The surface that the binder covered on the PX domain of human neutrophil cytosol factor 1 was mostly β-sheet, bordered by short stretches of helix and loop. Its strands exposed a mixture of aliphatic, aromatic and charged side chains.

Target sequence: TFIRHIALLGFEKRFVPSQHYVYMFLVKWQDLSEKVVYRRFTEIYEFHKTLKEMFPIEAGAINPENRIIPHLPAPKWFDGQRAAENRQGTLTEYCSTLMSLPTKISRCPHLLDFFKVRPDDL

The binder was a nanobody (VHH) with this starting sequence: QWQLVESGGGLVQAGGSLRLSCTASGFTISTYVMGWYRQTAGNEREWVAFILPSGRTSYADSVKGRFTISRDNAKNTVYLQMNSLKPEDTAVYYCAALRRSTGGLSWGQGTPVTVSS

Folding the sequences together gives this model.
Amino acid sequence: TFIRHIALLGFEKRFVPSQHYVYMFLVKWQDLSEKVVYRRFTEIYEFHKTLKEMFPIEAGAINPENRIIPHLPAPKWFDGQRAAENRQGTLTEYCSTLMSLPTKISRCPHLLDFFKVRPDDL
Amino acid sequence: QWQLVESGGGLVQAGGSLRLSCTASGFTISTYVMGWYRQTAGNEREWVAFILPSGRTSYADSVKGRFTISRDNAKNTVYLQMNSLKPEDTAVYYCAALRRSTGGLSWGQGTPVTVSS
């Protein structure tokens, strides 16, 4: 199983357990099924950090010239609606770049698990 | 039972405009993610536009600035205003709705659009 395409549809305000924003991703899977999943930026950033730990060469940790994993700016503790709006372009490009990476990265279990439908997405 | 019925497709010259409509039954569109997809011969369906329950919209790069998605909650209808049409916009256009029970999309039957040069 692998992902063919990820598109950012936008973001949505949520209120439970407290007010926050989630990004809406349309994920097209190998079997051509399309699913929408919701992720907070903090989750996306933690996913990004783990991906870099799994692939230190491709993250540029050994030699910066070898970096192919895209950059993702860290969350700020004062993130509101404007921050969510500003991140849409960045996240769109980030996901597009992830899908273009070598299959050992773009199809790794950590990446696939991150984009699977969760109970909270329903 | 959810149903989505598209209308408004047809033949139009390049540079022209069309407005597609999608009337929903079996659910109230105002609280659902609604969208439009299109499919050209021999290719997979591709997303075109989405409108979120909040009213926020999202567009594929190929249609930004030319297409506008909107809705009329009182008529339970979603629209796609297509301006400055190009021959590459020729496709069957499908209305889509997100089913929260599965996280997947439900589709209409499609309405063909042909843009002649």

All structures and outcomes described here were computed, and none was confirmed by experiment. Residues are numbered sequentially along each chain, without an antibody numbering scheme, and every substitution was made in the binder.

## Step 1: Gly103Trp

Upon Gly103Trp in CDR3, the complex was predicted to form less readily than with the starting design. The smallest, most flexible residue had given way to the bulkiest. Neither version could be placed reliably on the target, however, so no contact explained the loss. The starting design was kept.

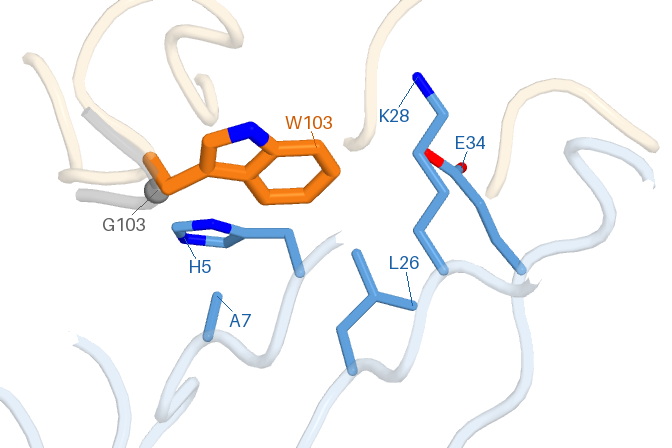
Gly103Trp near target Leu26, Lys28 and Glu34, with the old binder laid onto the new pose, the old side chain gray, the new one orange and target residues blue. Throughout, dashed lines are the polar contacts of just the one model drawn; a bond that most other predictions lack is treated as absent in the text.

## Step 2: Ser58Val

Ser58Val in CDR2 was probably a neutral change for modelled binding. The serine had no dependable position against the target, whereas the valine rested on target Leu9. Two aliphatic side chains make a natural pair, but this one brought no clear benefit, and the substitution was not adopted.

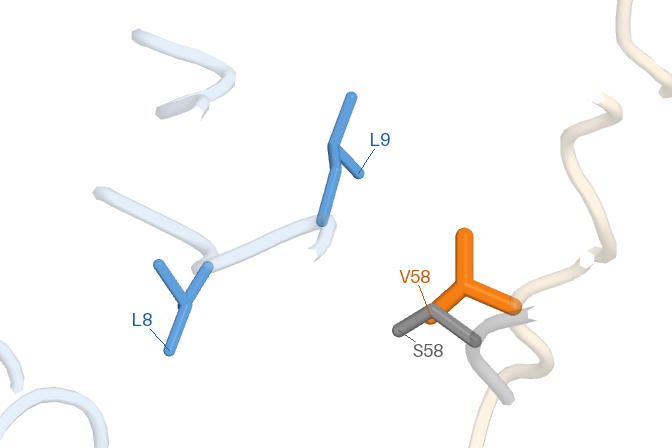
Ser58Val beside target Leu8 and Leu9.

## Step 3: Arg56Trp + Gly103Trp

Between Arg56Trp + Gly103Trp and the starting design, the predicted advantage lay with the starting design. Large aromatic rings in CDR2 and CDR3 offered more surface to bury, yet the binding geometry remained uncertain and gave no account of the loss. Both substitutions were dropped.

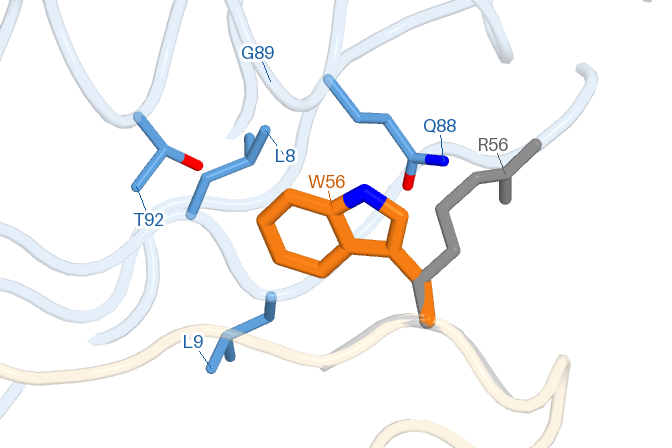
Arg56Trp near target Leu8, Leu9 and Gln88, with the old binder superposed on the new pose.

## Step 4: Ser58Met

Against the starting design, Ser58Met likely lost on computed binding. Unlike valine, the long, flexible methionine did not yield a well-defined contact from this CDR2 position. Hydrophobic character alone therefore seemed insufficient, and the serine stayed.

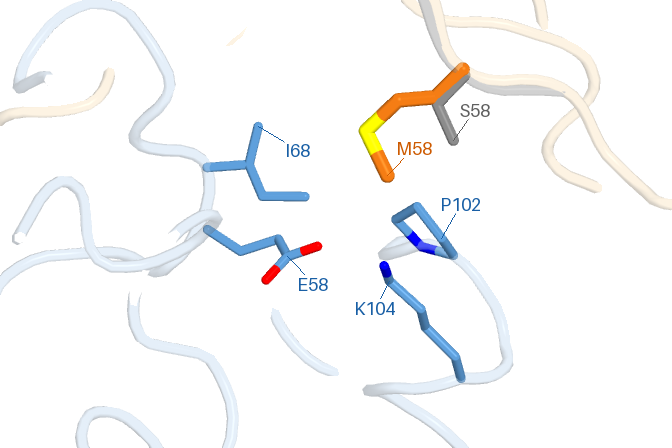
Ser58Met near target Glu58, Ile68, Pro102 and Lys104, with the old binder overlaid on the new pose.

## Step 5: Leu105Phe

Upon Leu105Phe in CDR3, the complex was predicted to form more readily. With leucine the binder had no settled orientation, but the phenylalanine lay against target Leu26 and Val36. These strand residues offered a nonpolar patch, which a broad, flat ring plausibly covered better than a branched chain. The variant became the best design so far.

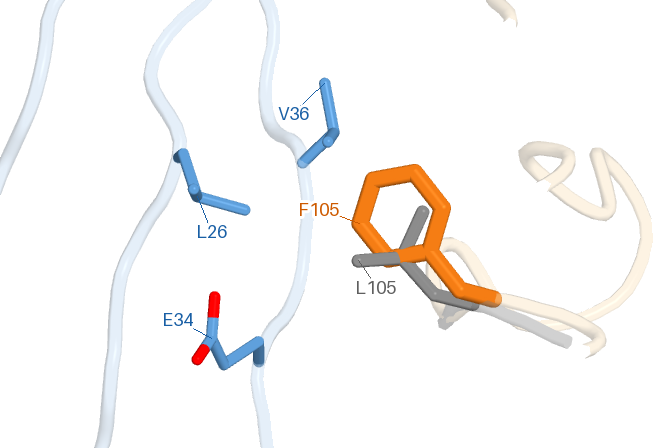
Leu105Phe with target Leu26, Glu34 and Val36.

## Step 6: Ser58Phe + Gly103Gln

Ser58Phe + Gly103Gln gave what was predicted to be a far worse binder. Beforehand, binder Ser58 had rested on target Leu9, and binder Gly103 had formed a main-chain hydrogen bond with the backbone of target Val36. With both residues enlarged, the complex could no longer be modelled with confidence. Crowding at either site could have been responsible, and neither substitution was kept.

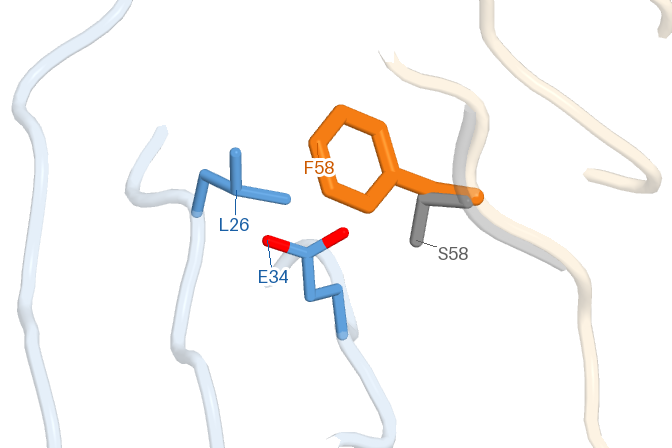
Ser58Phe near target Leu26 and Glu34, with the old binder superposed on the new pose.

## Step 7: Pro53Tyr

Pro53Tyr versus the best design so far was a tie in predicted binding. This CDR2 proline only grazed target Glu12, and the tyrosine did no more despite its size. Elsewhere, binder Trp47 settled against target Leu9, and binder Ser58 gained a hydrogen bond to the backbone of that leucine. These additions brought no net gain, and the proline was retained.

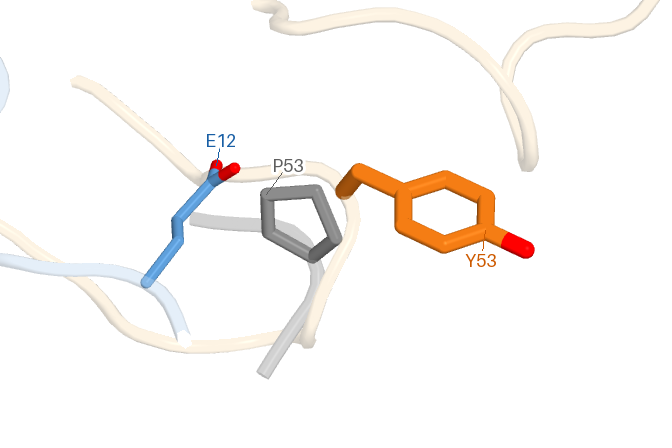
Pro53Tyr beside target Glu12.

## Step 8: Val33Gly

Against the best design so far, Val33Gly in CDR1 likely won on modelled binding. The valine had made only glancing contact with target Met24, and the glycine made no lasting contact at all.

The larger changes lay elsewhere. Binder Trp47 met target Leu9, binder Ser58 hydrogen-bonded to the Leu9 backbone, and binder Arg56 formed a salt bridge with target Glu85, while binder Phe50 left target Leu26. Removing the side chain may have let its neighbours reseat, although the same Leu9 contacts had appeared in step 7 without benefit. Gly33 was carried forward with Phe105.

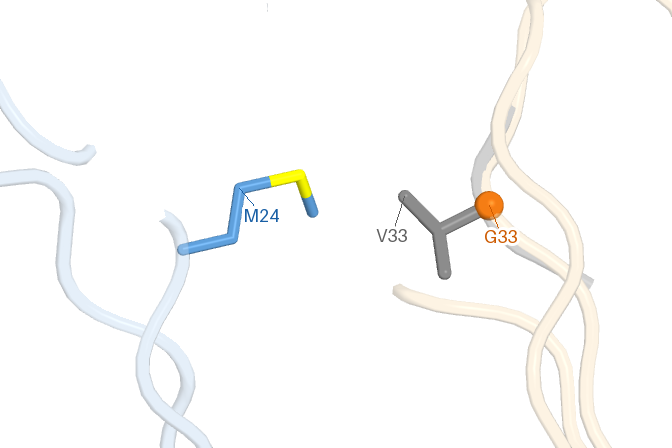
Val33Gly beside target Met24.

## Step 9: Gly103Asp

Upon Gly103Asp, the complex was predicted to form far less readily. The glycine had paired its backbone with that of target Val36, whereas the aspartate variant had no reliable placement. Backbone pairing draws two chains close together, and a carboxylate may have been costly to strip of water in so confined a space. The substitution was rejected.

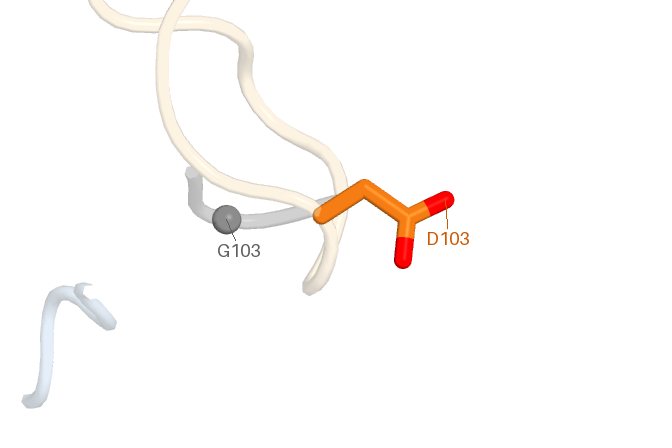
Gly103Asp with the old binder overlaid on the new pose and no target residue near enough to draw.

## Step 10: Gly103Tyr

Gly103Tyr probably made a worse binder, according to the prediction. The tyrosine preserved the backbone bond to target Val36 and added packing against target Lys35, Val117 and Leu122. Binder Arg56 also came to lie against target Glu85.

In exchange, binder Glu44 lost its salt bridge to target Lys28, binder Ser58 its packing on target Leu9, and binder Thr102 its backbone hydrogen bond to target Lys35. The ring seemed to find room at the expense of the wider interface, and the glycine stayed.

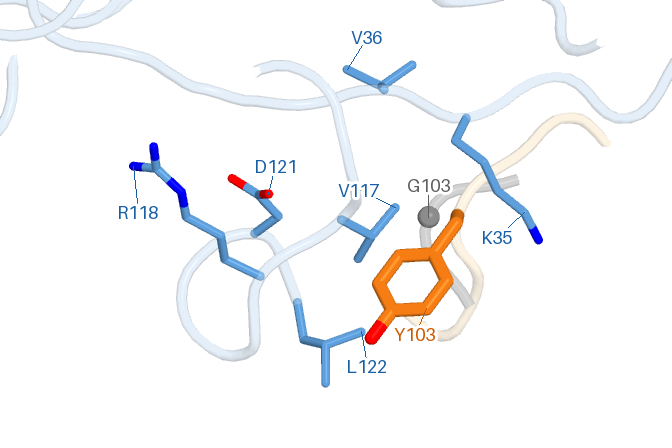
Gly103Tyr among target Lys35, Val36, Val117 and Leu122.

## Step 11: Ser58Asn

Between Ser58Asn and the best design so far, the computed advantage went to the variant. Both residues lay against target Leu9, but the serine had hydrogen-bonded to the backbone of Leu9, and the asparagine reached that of target Leu8 instead. Binder Phe50 also gained contact with target Met24.

A compact amide plausibly suited a site where exposed backbone sat beside a hydrophobic side chain. Valine and methionine, which had not helped in the starting design, could offer no such bond. Asn58 was carried forward.

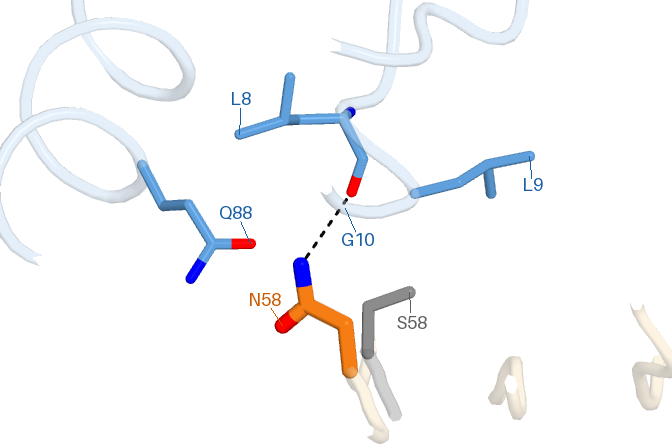
Ser58Asn with target Leu8, Leu9, Gly10 and Gln88.

## Step 12: Phe50Ile + Arg100Ala + Phe105Trp

Against the best design so far, Phe50Ile + Arg100Ala + Phe105Trp likely lost heavily on predicted binding. In CDR2, Phe50 had covered target Leu9 and Met24, and in CDR3, Phe105 had covered target Leu26 and Val36. Arg100, also in CDR3, had lain against target Tyr38 and hydrogen-bonded to the backbone of target Asp121, close to the like charge of target Arg14.

With two hydrophobic contacts reshaped and the arginine removed, no trustworthy arrangement remained. The loss could not be assigned to any one substitution, and all were discarded.

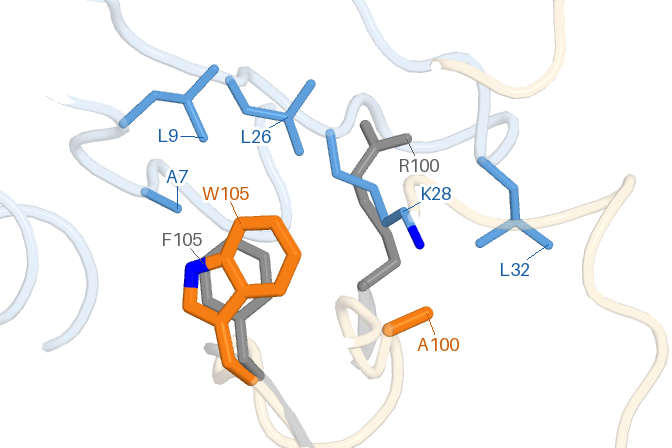
Arg100Ala + Phe105Trp with target Leu9, Leu26 and Lys28, the old binder laid onto the new pose.

## Step 13: Gly103Ala + Gly104Glu

Upon Gly103Ala + Gly104Glu in CDR3, the complex was predicted to form more readily. The alanine kept the backbone bond to target Val36 and added contact with target Val117. Binder Gly104 had merely brushed target Glu34 and Lys35, but the glutamate lay along Lys35 and formed a salt bridge with it.

Binder Arg100 gained a salt bridge to target Glu12, binder Phe105 traded target Val36 for Leu9, and binder Thr102 lost its backbone bond to target Lys35. A methyl group may have fitted where larger groups had not, and the new charge pair was complementary, but neither substitution was tested alone. Both were carried forward.

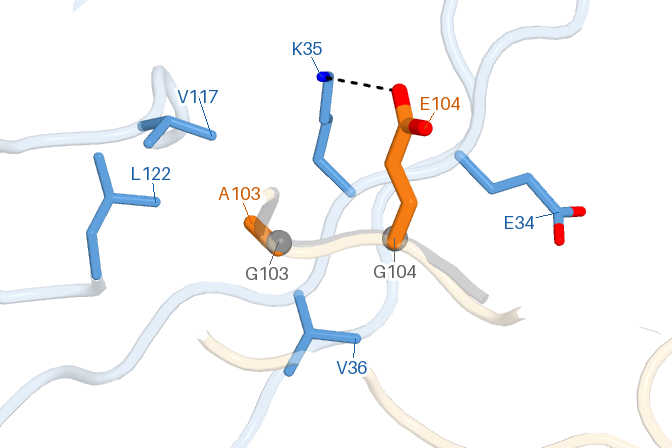
Gly103Ala + Gly104Glu with target Glu34, Lys35, Val36 and Val117.

## Step 14: Tyr32His

Tyr32His in CDR1 was probably neutral for computed binding. Neither ring engaged the target consistently. Elsewhere, target Glu34 lost its hydrogen bond and packing with binder Tyr37 but gained a salt bridge with binder Arg45. Target Glu12 lost its salt bridge with binder Arg100 but met binder Leu52, and binder Asn58 settled on target Leu9. These exchanges apparently balanced, and the best design so far was unchanged.

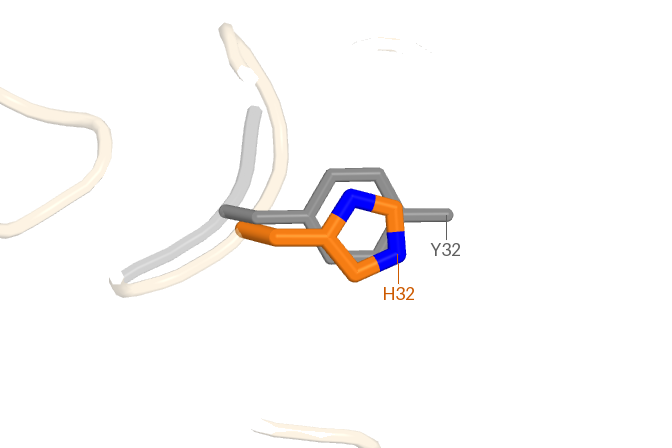
Tyr32His, with no target residue close enough to be shown.

## Step 15: Ser101Trp

Between Ser101Trp and the best design so far, the predicted advantage stayed with the existing design. Like the serine, the tryptophan at this CDR3 position only skimmed target Leu122.

Binder Arg100 lost both its salt bridge to target Glu12 and its hydrogen bond to the backbone of target Asp121, while binder Phe105 shifted from target Leu9 back to Val36. New packing of binder Arg56 on target Gln81 and of binder Ala103 on target Lys35 did not appear to compensate. The indole may have disturbed the loop without finding a site of its own, and it was not kept.

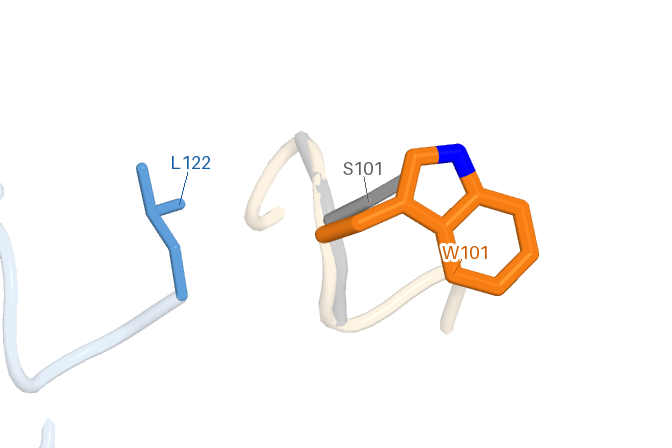
Ser101Trp beside target Leu122.

## Step 16: Arg100Ala

Against the best design so far, Arg100Ala likely lost by a wide margin on modelled binding. The arginine had paired with target Glu12, lain against target Tyr38 and hydrogen-bonded to the backbone of target Asp121. The alanine scarcely reached target Asp121 and Leu122, and the only gain was packing of binder Arg56 on target Gln81.

This single substitution suggested that the long, cationic side chain was worth much more than any repulsion from nearby target Arg14. The arginine was retained.

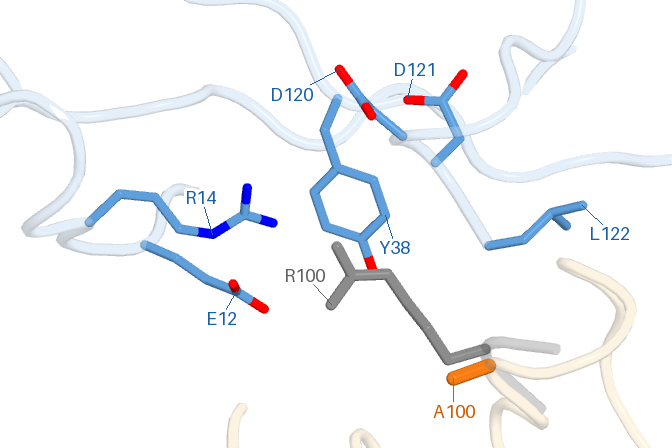
Arg100Ala among target Glu12, Arg14, Tyr38, Asp121 and Leu122.

## Step 17: Arg100His + Ala103His

Upon Arg100His + Ala103His, the complex was predicted to form far less readily. Binder His100, shorter than arginine and mostly uncharged, held none of the former contacts. Binder His103 kept the backbone bond to target Val36 and the packing on target Val117, and it also reached target Asp121.

Binder Leu52 and Asn58 gained packing on target Glu12 and Leu9, respectively, binder Arg56 bonded to the backbone of target Phe11, and binder Tyr37 lost its packing on target Glu34. Step 16 made the missing arginine a likely cause, though His103 may have contributed. Both substitutions were dropped.

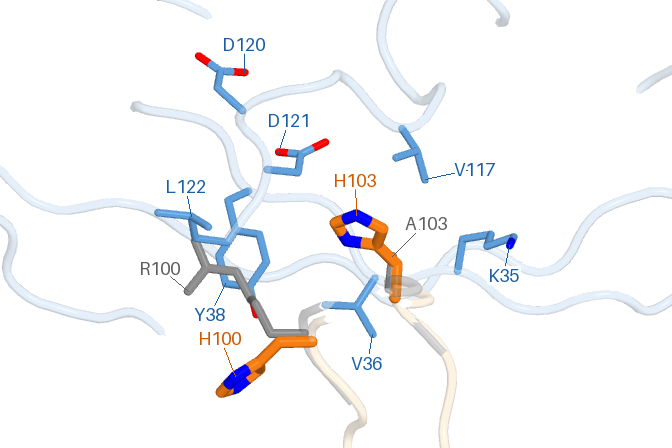
Arg100His + Ala103His with target Val36, Tyr38, Val117 and Asp121.

## Step 18: Arg100Tyr

Arg100Tyr was predicted to give a worse binder. The salt bridge, hydrogen bond and packing of the arginine gave way to faint contacts with target Glu12, Tyr38, Asp121 and Leu122. Binder Leu52 met target Glu12, binder Arg56 bonded to the backbone of target Phe11, and binder Thr102 recovered its backbone bond to target Lys35.

The loss was smaller than with alanine, but a neutral ring apparently could not replace the reach and charge of arginine. Arg100 again stayed.

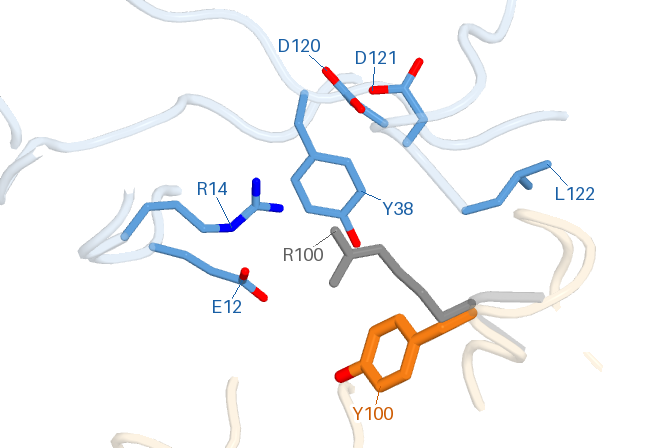
Arg100Tyr among target Glu12, Arg14, Tyr38, Asp121 and Leu122.

## Step 19: Ser30Arg + Tyr32His + Ser54Asp

Between Ser30Arg + Tyr32His + Ser54Asp and the best design so far, the computed advantage went to the variant. Positions 30 and 32 in CDR1 and position 54 in CDR2 had no persistent contact with the target before or after. The only new interaction was a hydrogen bond from binder Arg56 to the backbone of target Phe11, also seen in steps 17 and 18.

An indirect effect on loop shape or charge distribution was possible, but the contacts did not establish one. Tyr32His alone had been neutral, and the other two were never separated. All three were kept.

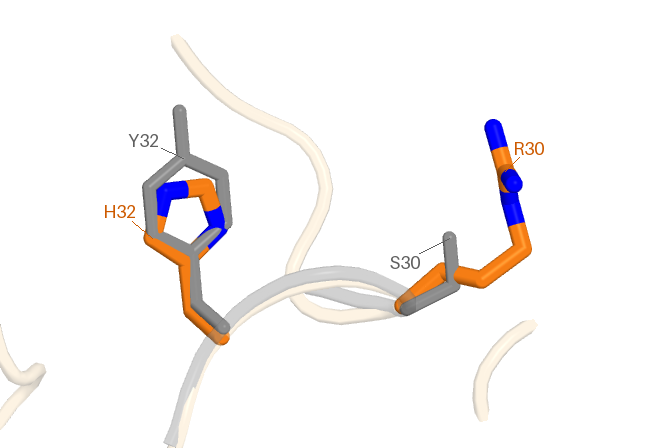
Ser30Arg + Tyr32His, with no target residue near enough to draw.

## The resulting design

The design from step 19 was the best overall. It carried Ser30Arg + Tyr32His + Val33Gly + Ser54Asp + Ser58Asn + Gly103Ala + Gly104Glu + Leu105Phe, had a confidently modelled interface, and was predicted to bind far better than the starting nanobody.

Final sequence: QWQLVESGGGLVQAGGSLRLSCTASGFTIRTHGMGWYRQTAGNEREWVAFILPDGRTNYADSVKGRFTISRDNAKNTVYLQMNSLKPEDTAVYYCAALRRSTAEFSWGQGTPVTVSS

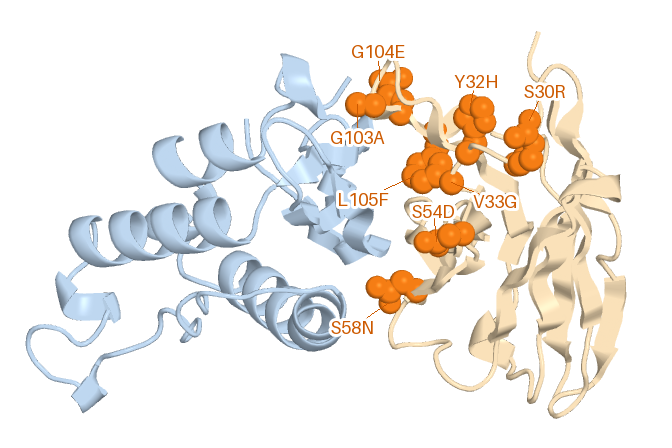
The whole final complex, with the target pale blue, the binder pale orange and side chains that differ from the start shown as orange spheres.

## What the target wanted from a binder

The predictions favored aromatic cover for the hydrophobic part of the sheet. Binder Phe105 lay on target Leu9 and Leu26, binder Trp47 on target Ala7, Leu9 and Leu26, and binder Phe50 on target Leu9 and Met24. Binder Leu52 and Leu98 added aliphatic contact with target Met24 and Val36, respectively. Of these positions, only 105 was varied alone, and there phenylalanine outdid leucine.

Around this patch, they favored complementary charges and hydrogen bonds to the target backbone. The clearest preference was for arginine at binder position 100, which spanned target Glu12, Tyr38 and Asp121. Asparagine suited position 58, where it reached the backbone of target Leu8. Binder Ala103 and Glu104 were favored as a pair, the first bonding to the backbone of target Val36 and the second matching the charge of target Lys35. The framework also took part, though it was never varied: binder Glu44 paired with target Arg4 and Lys28, and binder Tyr37 hydrogen-bonded to target Glu34. At the margin, glycine was preferred to valine at binder position 33.

The predictions disfavored replacing binder Arg100, placing aspartate or a large ring at 103, and introducing tryptophan at 101 or methionine at 58. Added bulk tended to fare poorly when it displaced established polar contacts, even where it made new contacts of its own.